The target is a bacterial DUF4258 domain-containing protein.

Target sequence: MNFIISAHAMQRSTERGIPREMIEEILSNPDKIIDDESGEDGQKVYQSLFTFSNEKTYLVQVFVNVSSEPLVVKTTYRTSKLNKYYES

Starting nanobody binder: QWQLVESGGGLVQAGGSLRLSCTASGFTVEDYDVGWYRQTAGNEREWVAFIMDGGDTNYADSVKGRFTISRDNAKNTVYLQMNSLKPEDTAVYYCATEYIGAGGSREYWGQGTPVTVSS

Predicted structure:
């Protein structure tokens, strides 16, 4: 899978402690892919759960424009609010 | 309306300490990620510290070990404790949060609080 991580997404990933390798894993093996509610075609959210070094489980979300080649990672987000953003 | 208001900036000698406050209205700081950033004249804004909605923290290498970000949920306030200050820490300090919806994000910034560290 060919993708580009935007400068904005890299900065947000650094702030949230999301390494590039984790973004790559999510894009390759997401738990879920949902549509971005912006309504624009080609805007997707890749979602996966990860347990971090503090032994807590977080949802990591990768916001992707999939209508471009290579794919563009627009931003990332990490949250402990699984009920709000991730329903199983 | 979401608002963030910084306070606690001022003039301090090198080696000294300051505690900055970022008080939120319109949202609960516990529910969102909040960051501290700083900017000197003619330069881009630099990330300093981040506290996530789960309480995890992260720091820029330049401040690690000297600065501590914390949160008081009862006061809806995020703090930046700055110890062992250096002249290089002189900047206007901003707090910011990012609302993340399924349709993208929107950033909210405070007005900034100036910090001057003299030698």
């Amino acid at each position: 899978m060919n993708f580009i991580i935007s400068a904005h997404a890299m900065q947000r990933s650094t702030e949230r402690g999301i390494p590039r390798e984790m973004i790559e894993e999510i894009l390759s093996n997401p738990d879920k892919i949902i549509d971005d509610e912006s309504g624009e075609d080609g805007q997707k959210v890749y979602q996966s759960l990860f347990t971090f070094s503090n032994e807590k489980t977080y949802l990591v979300q990768v916001f992707v424009n999939v209508s471009s080649e290579p794919l563009v990672v627009k931003t990332t987000y990490r949250t402990s609010k699984l009920n709000k953003y991730y329903e199983s | 309306q979401w608002q963030l208001v910084e306070s606690g900036g001022g003039l301090v000698q090198a080696g000294g300490s300051l505690r900055l406050s970022c008080t939120a209205s319109g949202f609960t700081v516990e529910d969102y990620d909040v960051g501290w950033y700083r900017q000197t004249a003619g330069n881009e804004r630099e990330w300093v510290a981040f506290i996530m909605d789960g309480g995890d923290t992260n720091y820029a290498d330049s401040v690690k070990g000297r600065f501590t970000i914390s949160r008081d949920n009862a006061k809806n306030t995020v703090y930046l404790q700055m110890n062992s200050l250096k002249p290089e820490d002189t900047a206007v300090y901003y707090c910011a949060t990012e609302y993340i919806g399924a349709g993208g994000s929107r950033e909210y910034w405070g007005q900034g609080t100036p910090v001057t560290v003299s030698s």

All structures and outcomes described here are computed predictions, plausible but not verified by measurement.

## Design 1

Q: Is the binder with Asp56Pro, Asn58Val and Gly101Arg better than the starting design, worse, or tied?

A: Worse, by prediction, so the start remains the baseline, the best design so far. Binder Asp56 originally hydrogen-bonds to target Asn54 and Tyr58 and pairs with target Arg78, while binder Asn58 bonds to the backbone of target Thr14 and Glu15. Proline and valine side chains cannot do this, a possible cause, but the variant cannot be placed reliably.

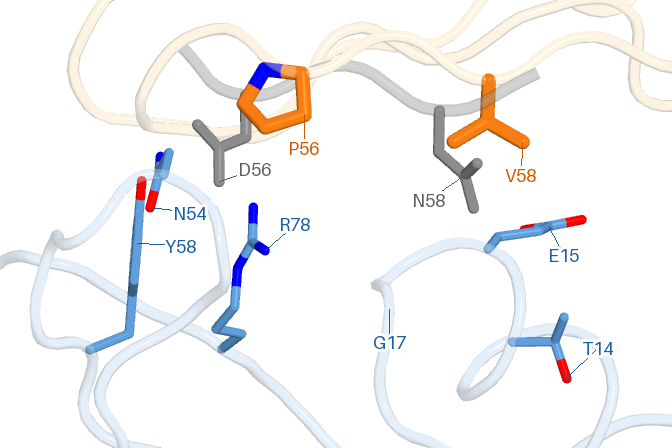
Asp56Pro and Asn58Val near target Thr14, Glu15, Tyr58 and Arg78, with old side chains gray, new ones orange and target residues blue. These views use one predicted model apiece and draw its polar contacts as dashes; only those that persist from model to model count as bonds in the text.

## Design 2

Q: Are Asp31Glu, Met52Trp and Asp53Gln together harmful or helpful?

A: Harmful, the model suggests. In the baseline, binder Asp31 forms a salt bridge with target Lys81, Met52 rests against target Arg16 and Arg78, and Asp53 hydrogen-bonds to target Thr79 and Ser80. All three replacements are larger and may not fit, though their placement is uncertain.

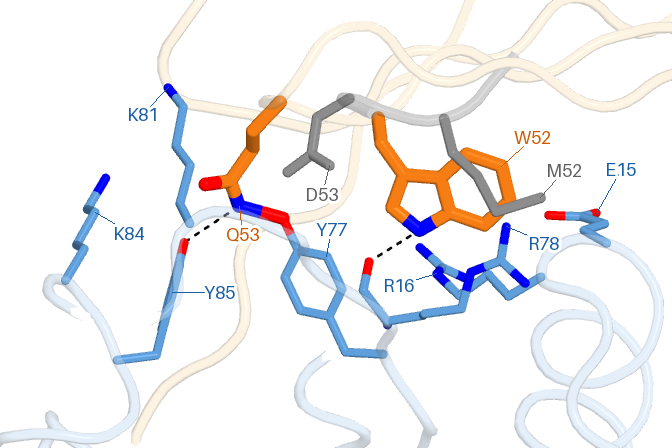
Asp53Gln and Met52Trp near target Arg16, Tyr77, Arg78 and Lys81.

## Design 3

Q: Is the Asn58His variant a stronger or weaker binder than the baseline?

A: Weaker, as predicted, with no dependable bound arrangement. The binder's asparagine hydrogen-bonds to the backbone of target Thr14 and Glu15. A bulkier histidine ring probably cannot reproduce that geometry at the end of the helix.

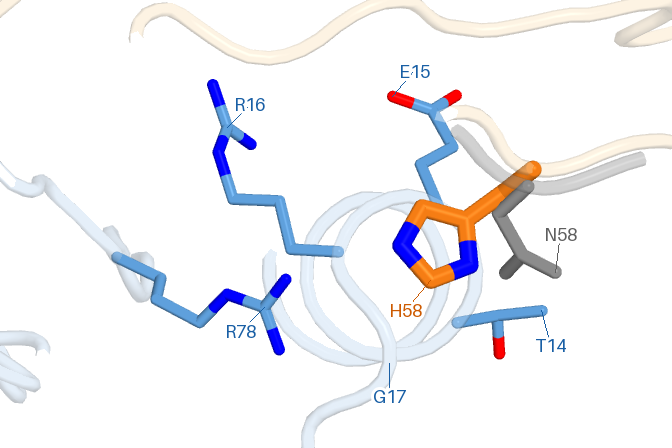
Asn58His beside target Thr14, Glu15 and Arg16.

## Design 4

Q: Is binding better after Gly54Ala, or not?

A: Not better; predicted binding is about unchanged, and the baseline stays. Binder position 54 trades a backbone hydrogen bond to target Lys56 for contact with target Lys81, against which binder Asp31 stops packing. These small shifts may cancel out.

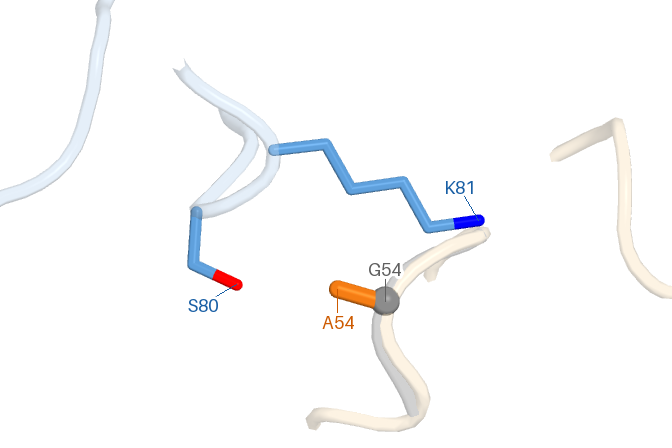
Gly54Ala near target Ser80 and Lys81, with the old binder laid onto the new pose.

## Design 5

Q: In your view, do Asp33Tyr and Asp53Arg make the binder stick better?

A: No, they worsen predicted binding, and the model finds no convincing complex. The binder gives up the carboxylates that pair with target Arg16 and bond to target Thr79 and Ser80. Added bulk and positive charge plausibly suit this basic surface poorly.

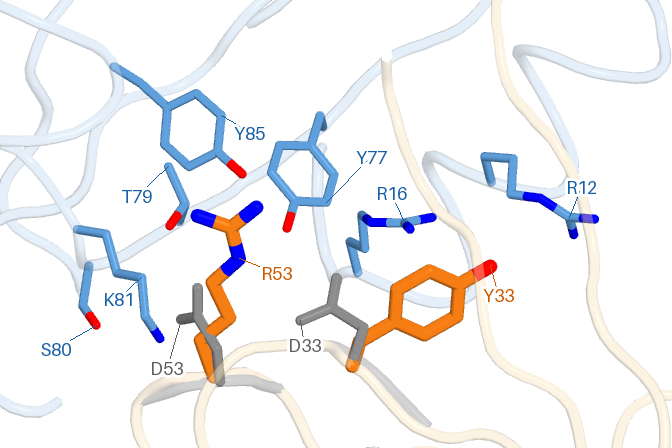
Asp53Arg and Asp33Tyr near target Arg16, Thr79 and Ser80, with the variant laid onto the earlier pose.

## Design 6

Q: How would you rate Ile100Leu, Gly103Tyr and Gly104Asp for binding?

A: Most likely neutral, by prediction, and they are not kept. Binder Ile100 touches target Phe63 and Tyr77, whereas leucine retains only Tyr77. The binder's new Tyr103 merely grazes target Asp36 and Ser38, and its Asp104 finds no lasting partner.

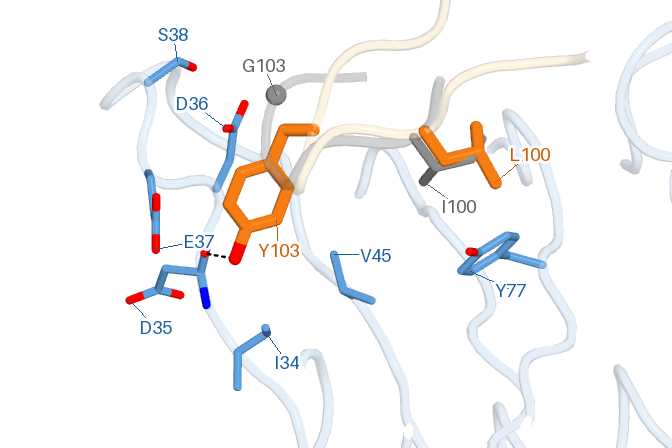
Gly103Tyr and Ile100Leu near target Asp36, Ser38 and Tyr77.

## Design 7

Q: Which tag fits Ser105Phe: better, worse or tie?

A: Better, by a large predicted margin, and it becomes the baseline. The binder's serine has no stable contact, while phenylalanine lies against target His8 and Thr75. Its aromatic ring probably helps by covering unused surface. Elsewhere, binder Tyr37 and Glu98 gain hydrogen bonds to target Arg12 and His8 respectively, and binder Asp53 exchanges its bonds to target Ser80 for one to Tyr77.

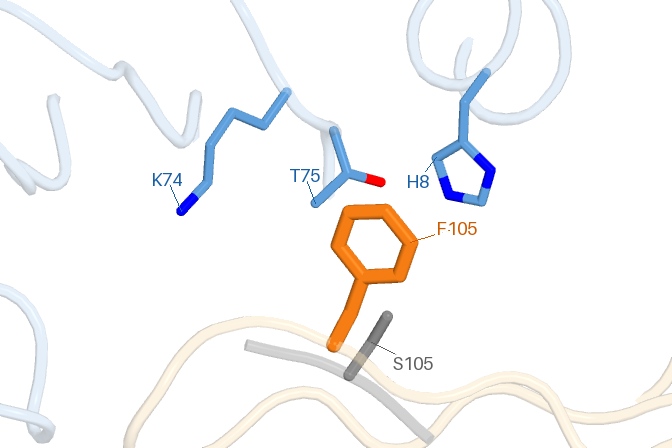
Ser105Phe beside target His8, Lys74 and Thr75.

## Design 8

Q: Is Asp33Glu harmful or helpful?

A: Very harmful, according to the prediction. Binder Glu33 keeps the salt bridge to target Arg16 and adds packing against it and target Tyr77, while binder Trp47 loses touch with target Thr14. The contacts do not explain so large a drop; perhaps the longer side chain crowds the site.

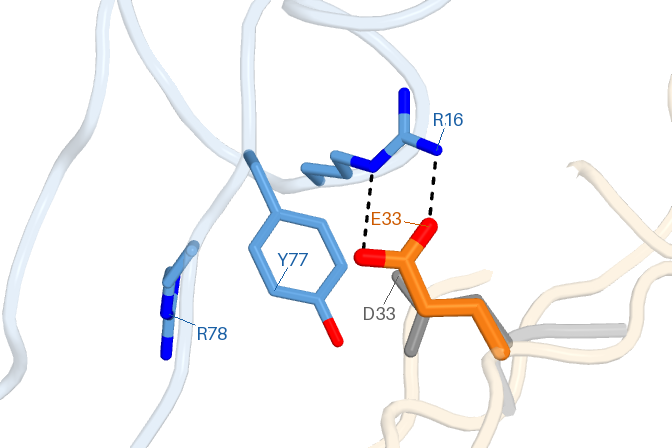
Asp33Glu beside target Arg16, Tyr77 and Arg78.

## Design 9

Q: With Asp53Pro, Ala102Pro and Phe105Asp, is the binder stronger or weaker than the baseline?

A: Much weaker, as modelled. Binder Pro53 loses the hydrogen bonds to target Tyr77 and Thr79, and Asp105 only brushes target Thr75, where the ring sat closely. Either loss could outweigh the contact that binder Pro102 makes with target Glu37.

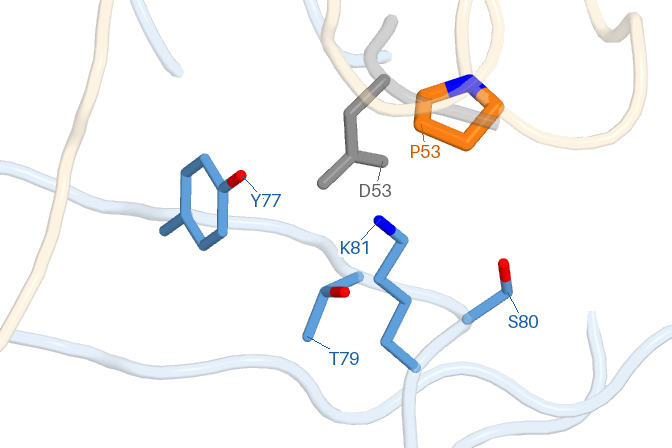
Asp53Pro near target Tyr77, Thr79, Ser80 and Lys81.

## Design 10

Q: Is binding better after Asp33Ala, Phe50Thr and Gly54Trp, or not?

A: Better, yes, in the model, and all three enter the baseline. Binder Trp54 hydrogen-bonds to target Tyr58 and spreads across it and target Arg78, Thr79 and Ser80. Binder Tyr32 gains a bond to target Lys84, and binder Asp53 returns to target Ser80.

Meanwhile, binder Ala33 gives up the salt bridge to target Arg16, and Thr50 loses the packing against target Glu15 and Arg16. Tryptophan's broad ring may more than repay these losses, but this design does not isolate it.

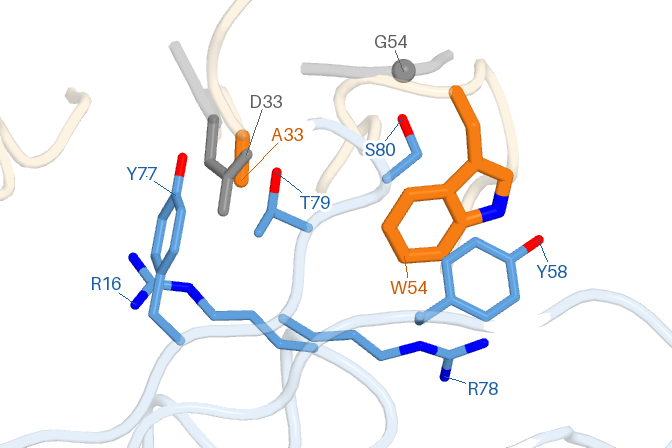
Gly54Trp and Asp33Ala near target Arg16, Tyr58, Arg78 and Ser80.

## Design 11

Q: Would you expect Trp54Gly, Phe105His and Glu107Asp to make the binder stick better?

A: No, computed binding is worse. Binder Gly54 leaves the patch around target Tyr58 uncovered. Binder His105 keeps target Thr75 but swaps His8 and Lys74 for Phe63, and the shorter Asp107 holds target Arg12 without resting on His8. The missing tryptophan is a reasonable suspect among the three.

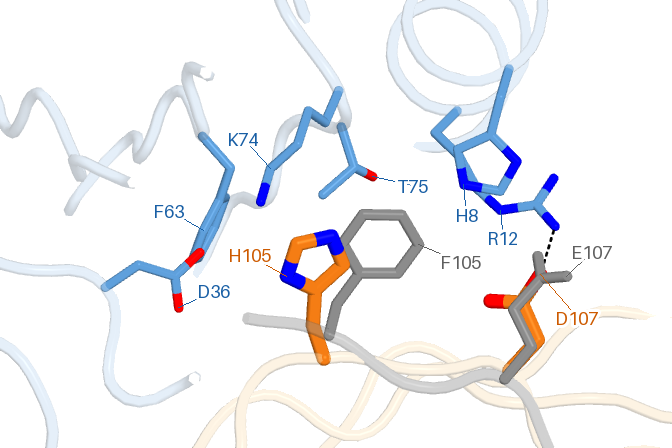
Phe105His and Glu107Asp near target His8, Arg12, Phe63 and Thr75.

## Design 12

Q: How do Tyr32Asp, Asp53Tyr and Ile100Trp rate as a change to binding?

A: Very harmful, the model suggests, and it cannot settle on a complex. The substitutions remove binder side chains that hydrogen-bond to target Lys84, Thr79 and Ser80. They also put a large ring where binder Ile100 fits against target Phe63 and Tyr77. Lost bonds, crowding or both could be responsible.

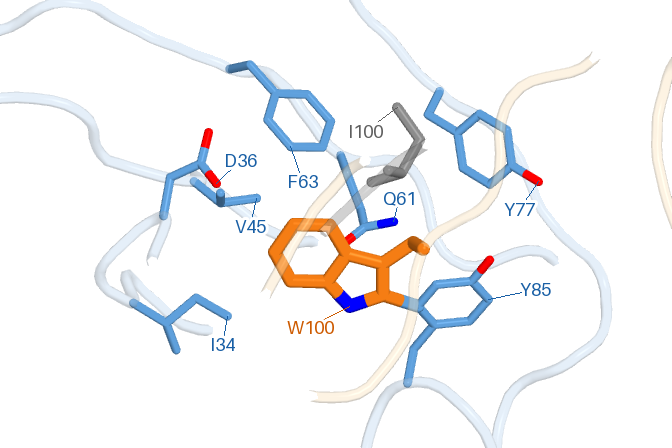
Ile100Trp near target Phe63, Tyr77 and Tyr85.

## Design 13

Q: Better, worse or tie: where does Glu98Asp with Phe105His belong?

A: Far better, by prediction, making it the new baseline. Binder Glu98 reaches target His8, Arg12 and Arg16; the shorter aspartate keeps only the Arg16 salt bridge and settles against target Tyr77. Binder His105 lies on target Phe63 and Thr75, leaving His8 and Lys74.

Binder Tyr32 and Tyr37 also gain packing against target Lys84 and Arg12 respectively, and binder Gly103 bonds backbone to backbone with target Glu37. The pair may let the loop seat more closely, even at the cost of a salt bridge.

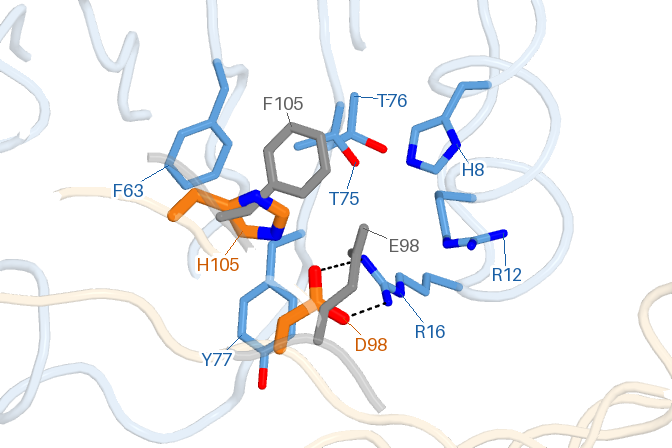
Glu98Asp and Phe105His near target Arg16, Phe63, Thr75 and Tyr77.

## Design 14

Q: Are Met52Leu and Asp98Glu harmful or helpful?

A: Strongly harmful, as computed. Binder Leu52 touches target Arg16 but misses Arg78, which methionine also reaches. Binder Glu98 retains the salt bridge to target Arg16 but no longer rests on Tyr77. This fits a preference for the shorter acid, although leucine may share the blame.

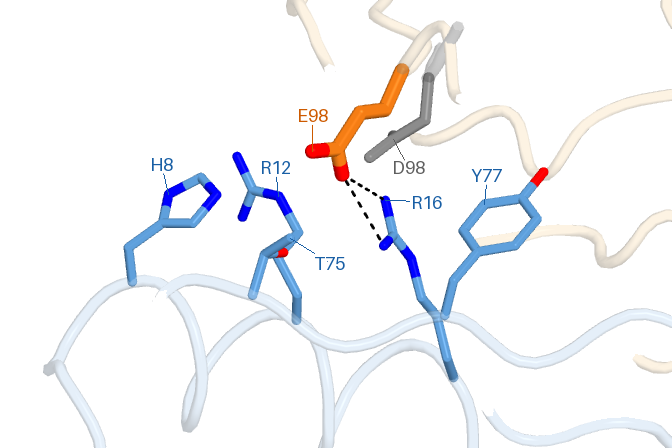
Asp98Glu near target Arg12, Arg16 and Tyr77.

## Design 15

Q: Do Asp31Tyr, Asn58Asp and Ala102Arg give a stronger or weaker binder than the baseline?

A: Far weaker, by prediction, with no trustworthy placement. Tyrosine cannot replace binder Asp31's salt bridge to target Lys81, and aspartate lacks the amide that binder Asn58 offers the backbone of target Glu15. Binder Ala102 bonds to target Glu37 through its backbone, so arginine's effect is harder to infer.

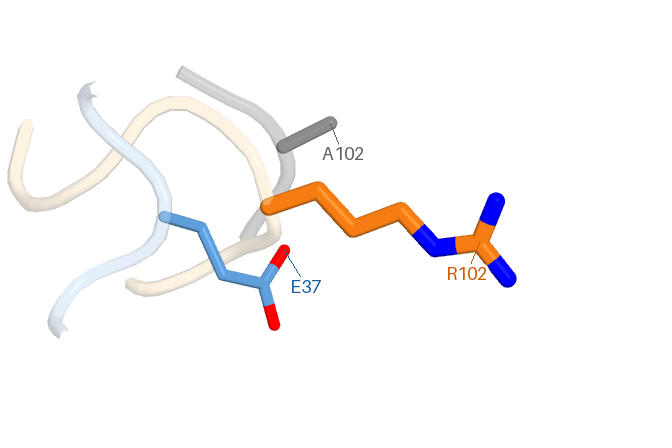
Ala102Arg beside target Glu37, with the variant laid onto the earlier pose.

## Design 16

Q: Is binding better after Tyr32Leu and Glu107Ser, or not?

A: It is not; the prediction is much worse. Binder Leu32 loses tyrosine's hydrogen bond and packing with target Lys84. Binder Ser107, short and uncharged, loses the bond to target His8 and the salt bridge to target Arg12. Binder Asp98 picks up that arginine, apparently without making up the difference.

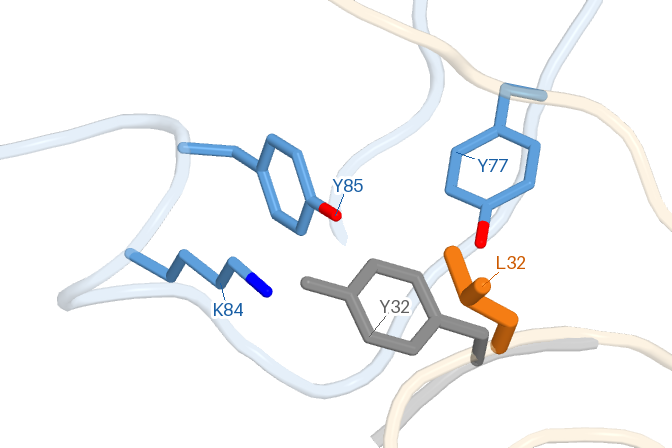
Tyr32Leu near target Tyr77, Lys84 and Tyr85.

## Design 17

Q: What is your view: does His105Asp make the binder stick better?

A: No, it makes predicted binding far worse. The binder's aspartate still meets target Thr75 but loses Phe63, and packing against target Arg12, Tyr77 and Lys84 lapses elsewhere. A small, charged group is probably a poor substitute for a ring beside the target's nonpolar Phe63.

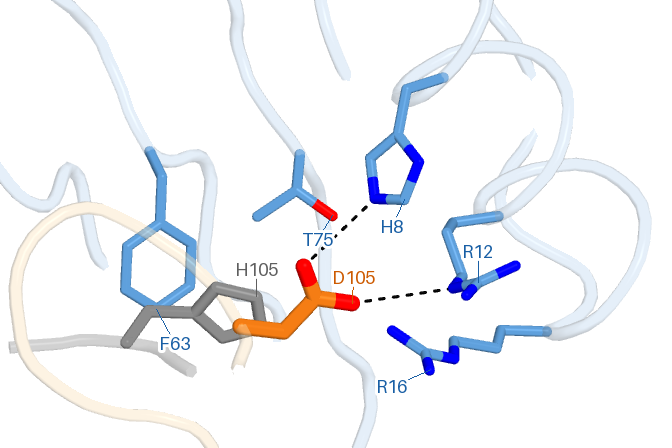
His105Asp near target His8, Phe63 and Thr75.

## Design 18

Q: How would you rate Trp54Asp for binding?

A: Most likely very harmful, by prediction. Binder Asp54 retains the bond and contact with target Tyr58 and adds a salt bridge to target Lys56, yet stops covering target Arg78, Thr79 and Ser80. This lone substitution suggests that broad coverage matters more here than an added charge pair.

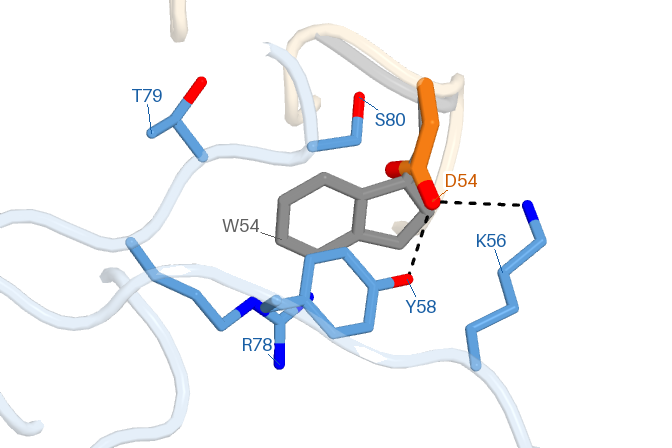
Trp54Asp near target Lys56, Tyr58, Arg78 and Ser80.

## Design 19

Q: Would you tag Gly101Asn with His105Leu as better, worse or a tie?

A: Worse, by a wide computed margin. Binder Leu105 touches target Phe63 and Thr75 just as histidine does, and Asn101 finds no steady partner, so the local contacts explain little. Binder Asp98 loses its packing with target Tyr77 and binder Ala102 its bond to target Glu37, hinting that either substitution may shift the loop.

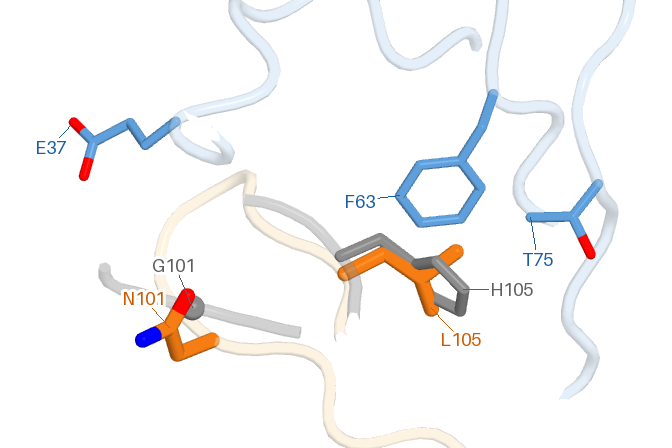
His105Leu and Gly101Asn near target Glu37, Phe63 and Thr75.

## What the predictions favor

The best overall is design 13, predicted to bind far better than the start. It carries Asp33Ala, Phe50Thr, Gly54Trp, Glu98Asp and Ser105His.

Final sequence: QWQLVESGGGLVQAGGSLRLSCTASGFTVEDYAVGWYRQTAGNEREWVATIMDWGDTNYADSVKGRFTISRDNAKNTVYLQMNSLKPEDTAVYYCATDYIGAGGHREYWGQGTPVTVSS

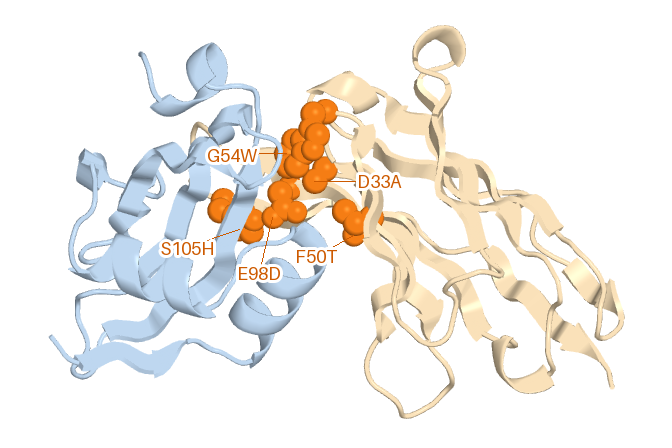
The final complex, with the target pale blue, the binder pale orange and side chains that differ from the start as orange spheres.

The predictions favor rings at two binder positions: tryptophan at 54, across target Tyr58 and Arg78 to Ser80, and histidine or phenylalanine at 105, beside target Thr75. Single substitutions support both sites, as well as asparagine at binder position 58, against the backbone of target Glu15.

With less certainty, since these positions change only in groups, they favor acids facing the target's basic residues: binder Asp31 for target Lys81, Asp98 for target Arg16 and Glu107 for target Arg12. Binder Asp53 and Tyr32 supply hydrogen bonds around target Thr79 to Lys84. Binder Met52 provides flexible packing over target Arg16 and Arg78, and binder Ile100 a compact nonpolar surface for target Phe63 and Tyr77.

The predictions disfavor enlarging binder position 33, placing histidine at 58, or replacing either ring with aspartate. Charge complementarity alone does not appear to be enough for this target: side-chain length and shape also need to fit.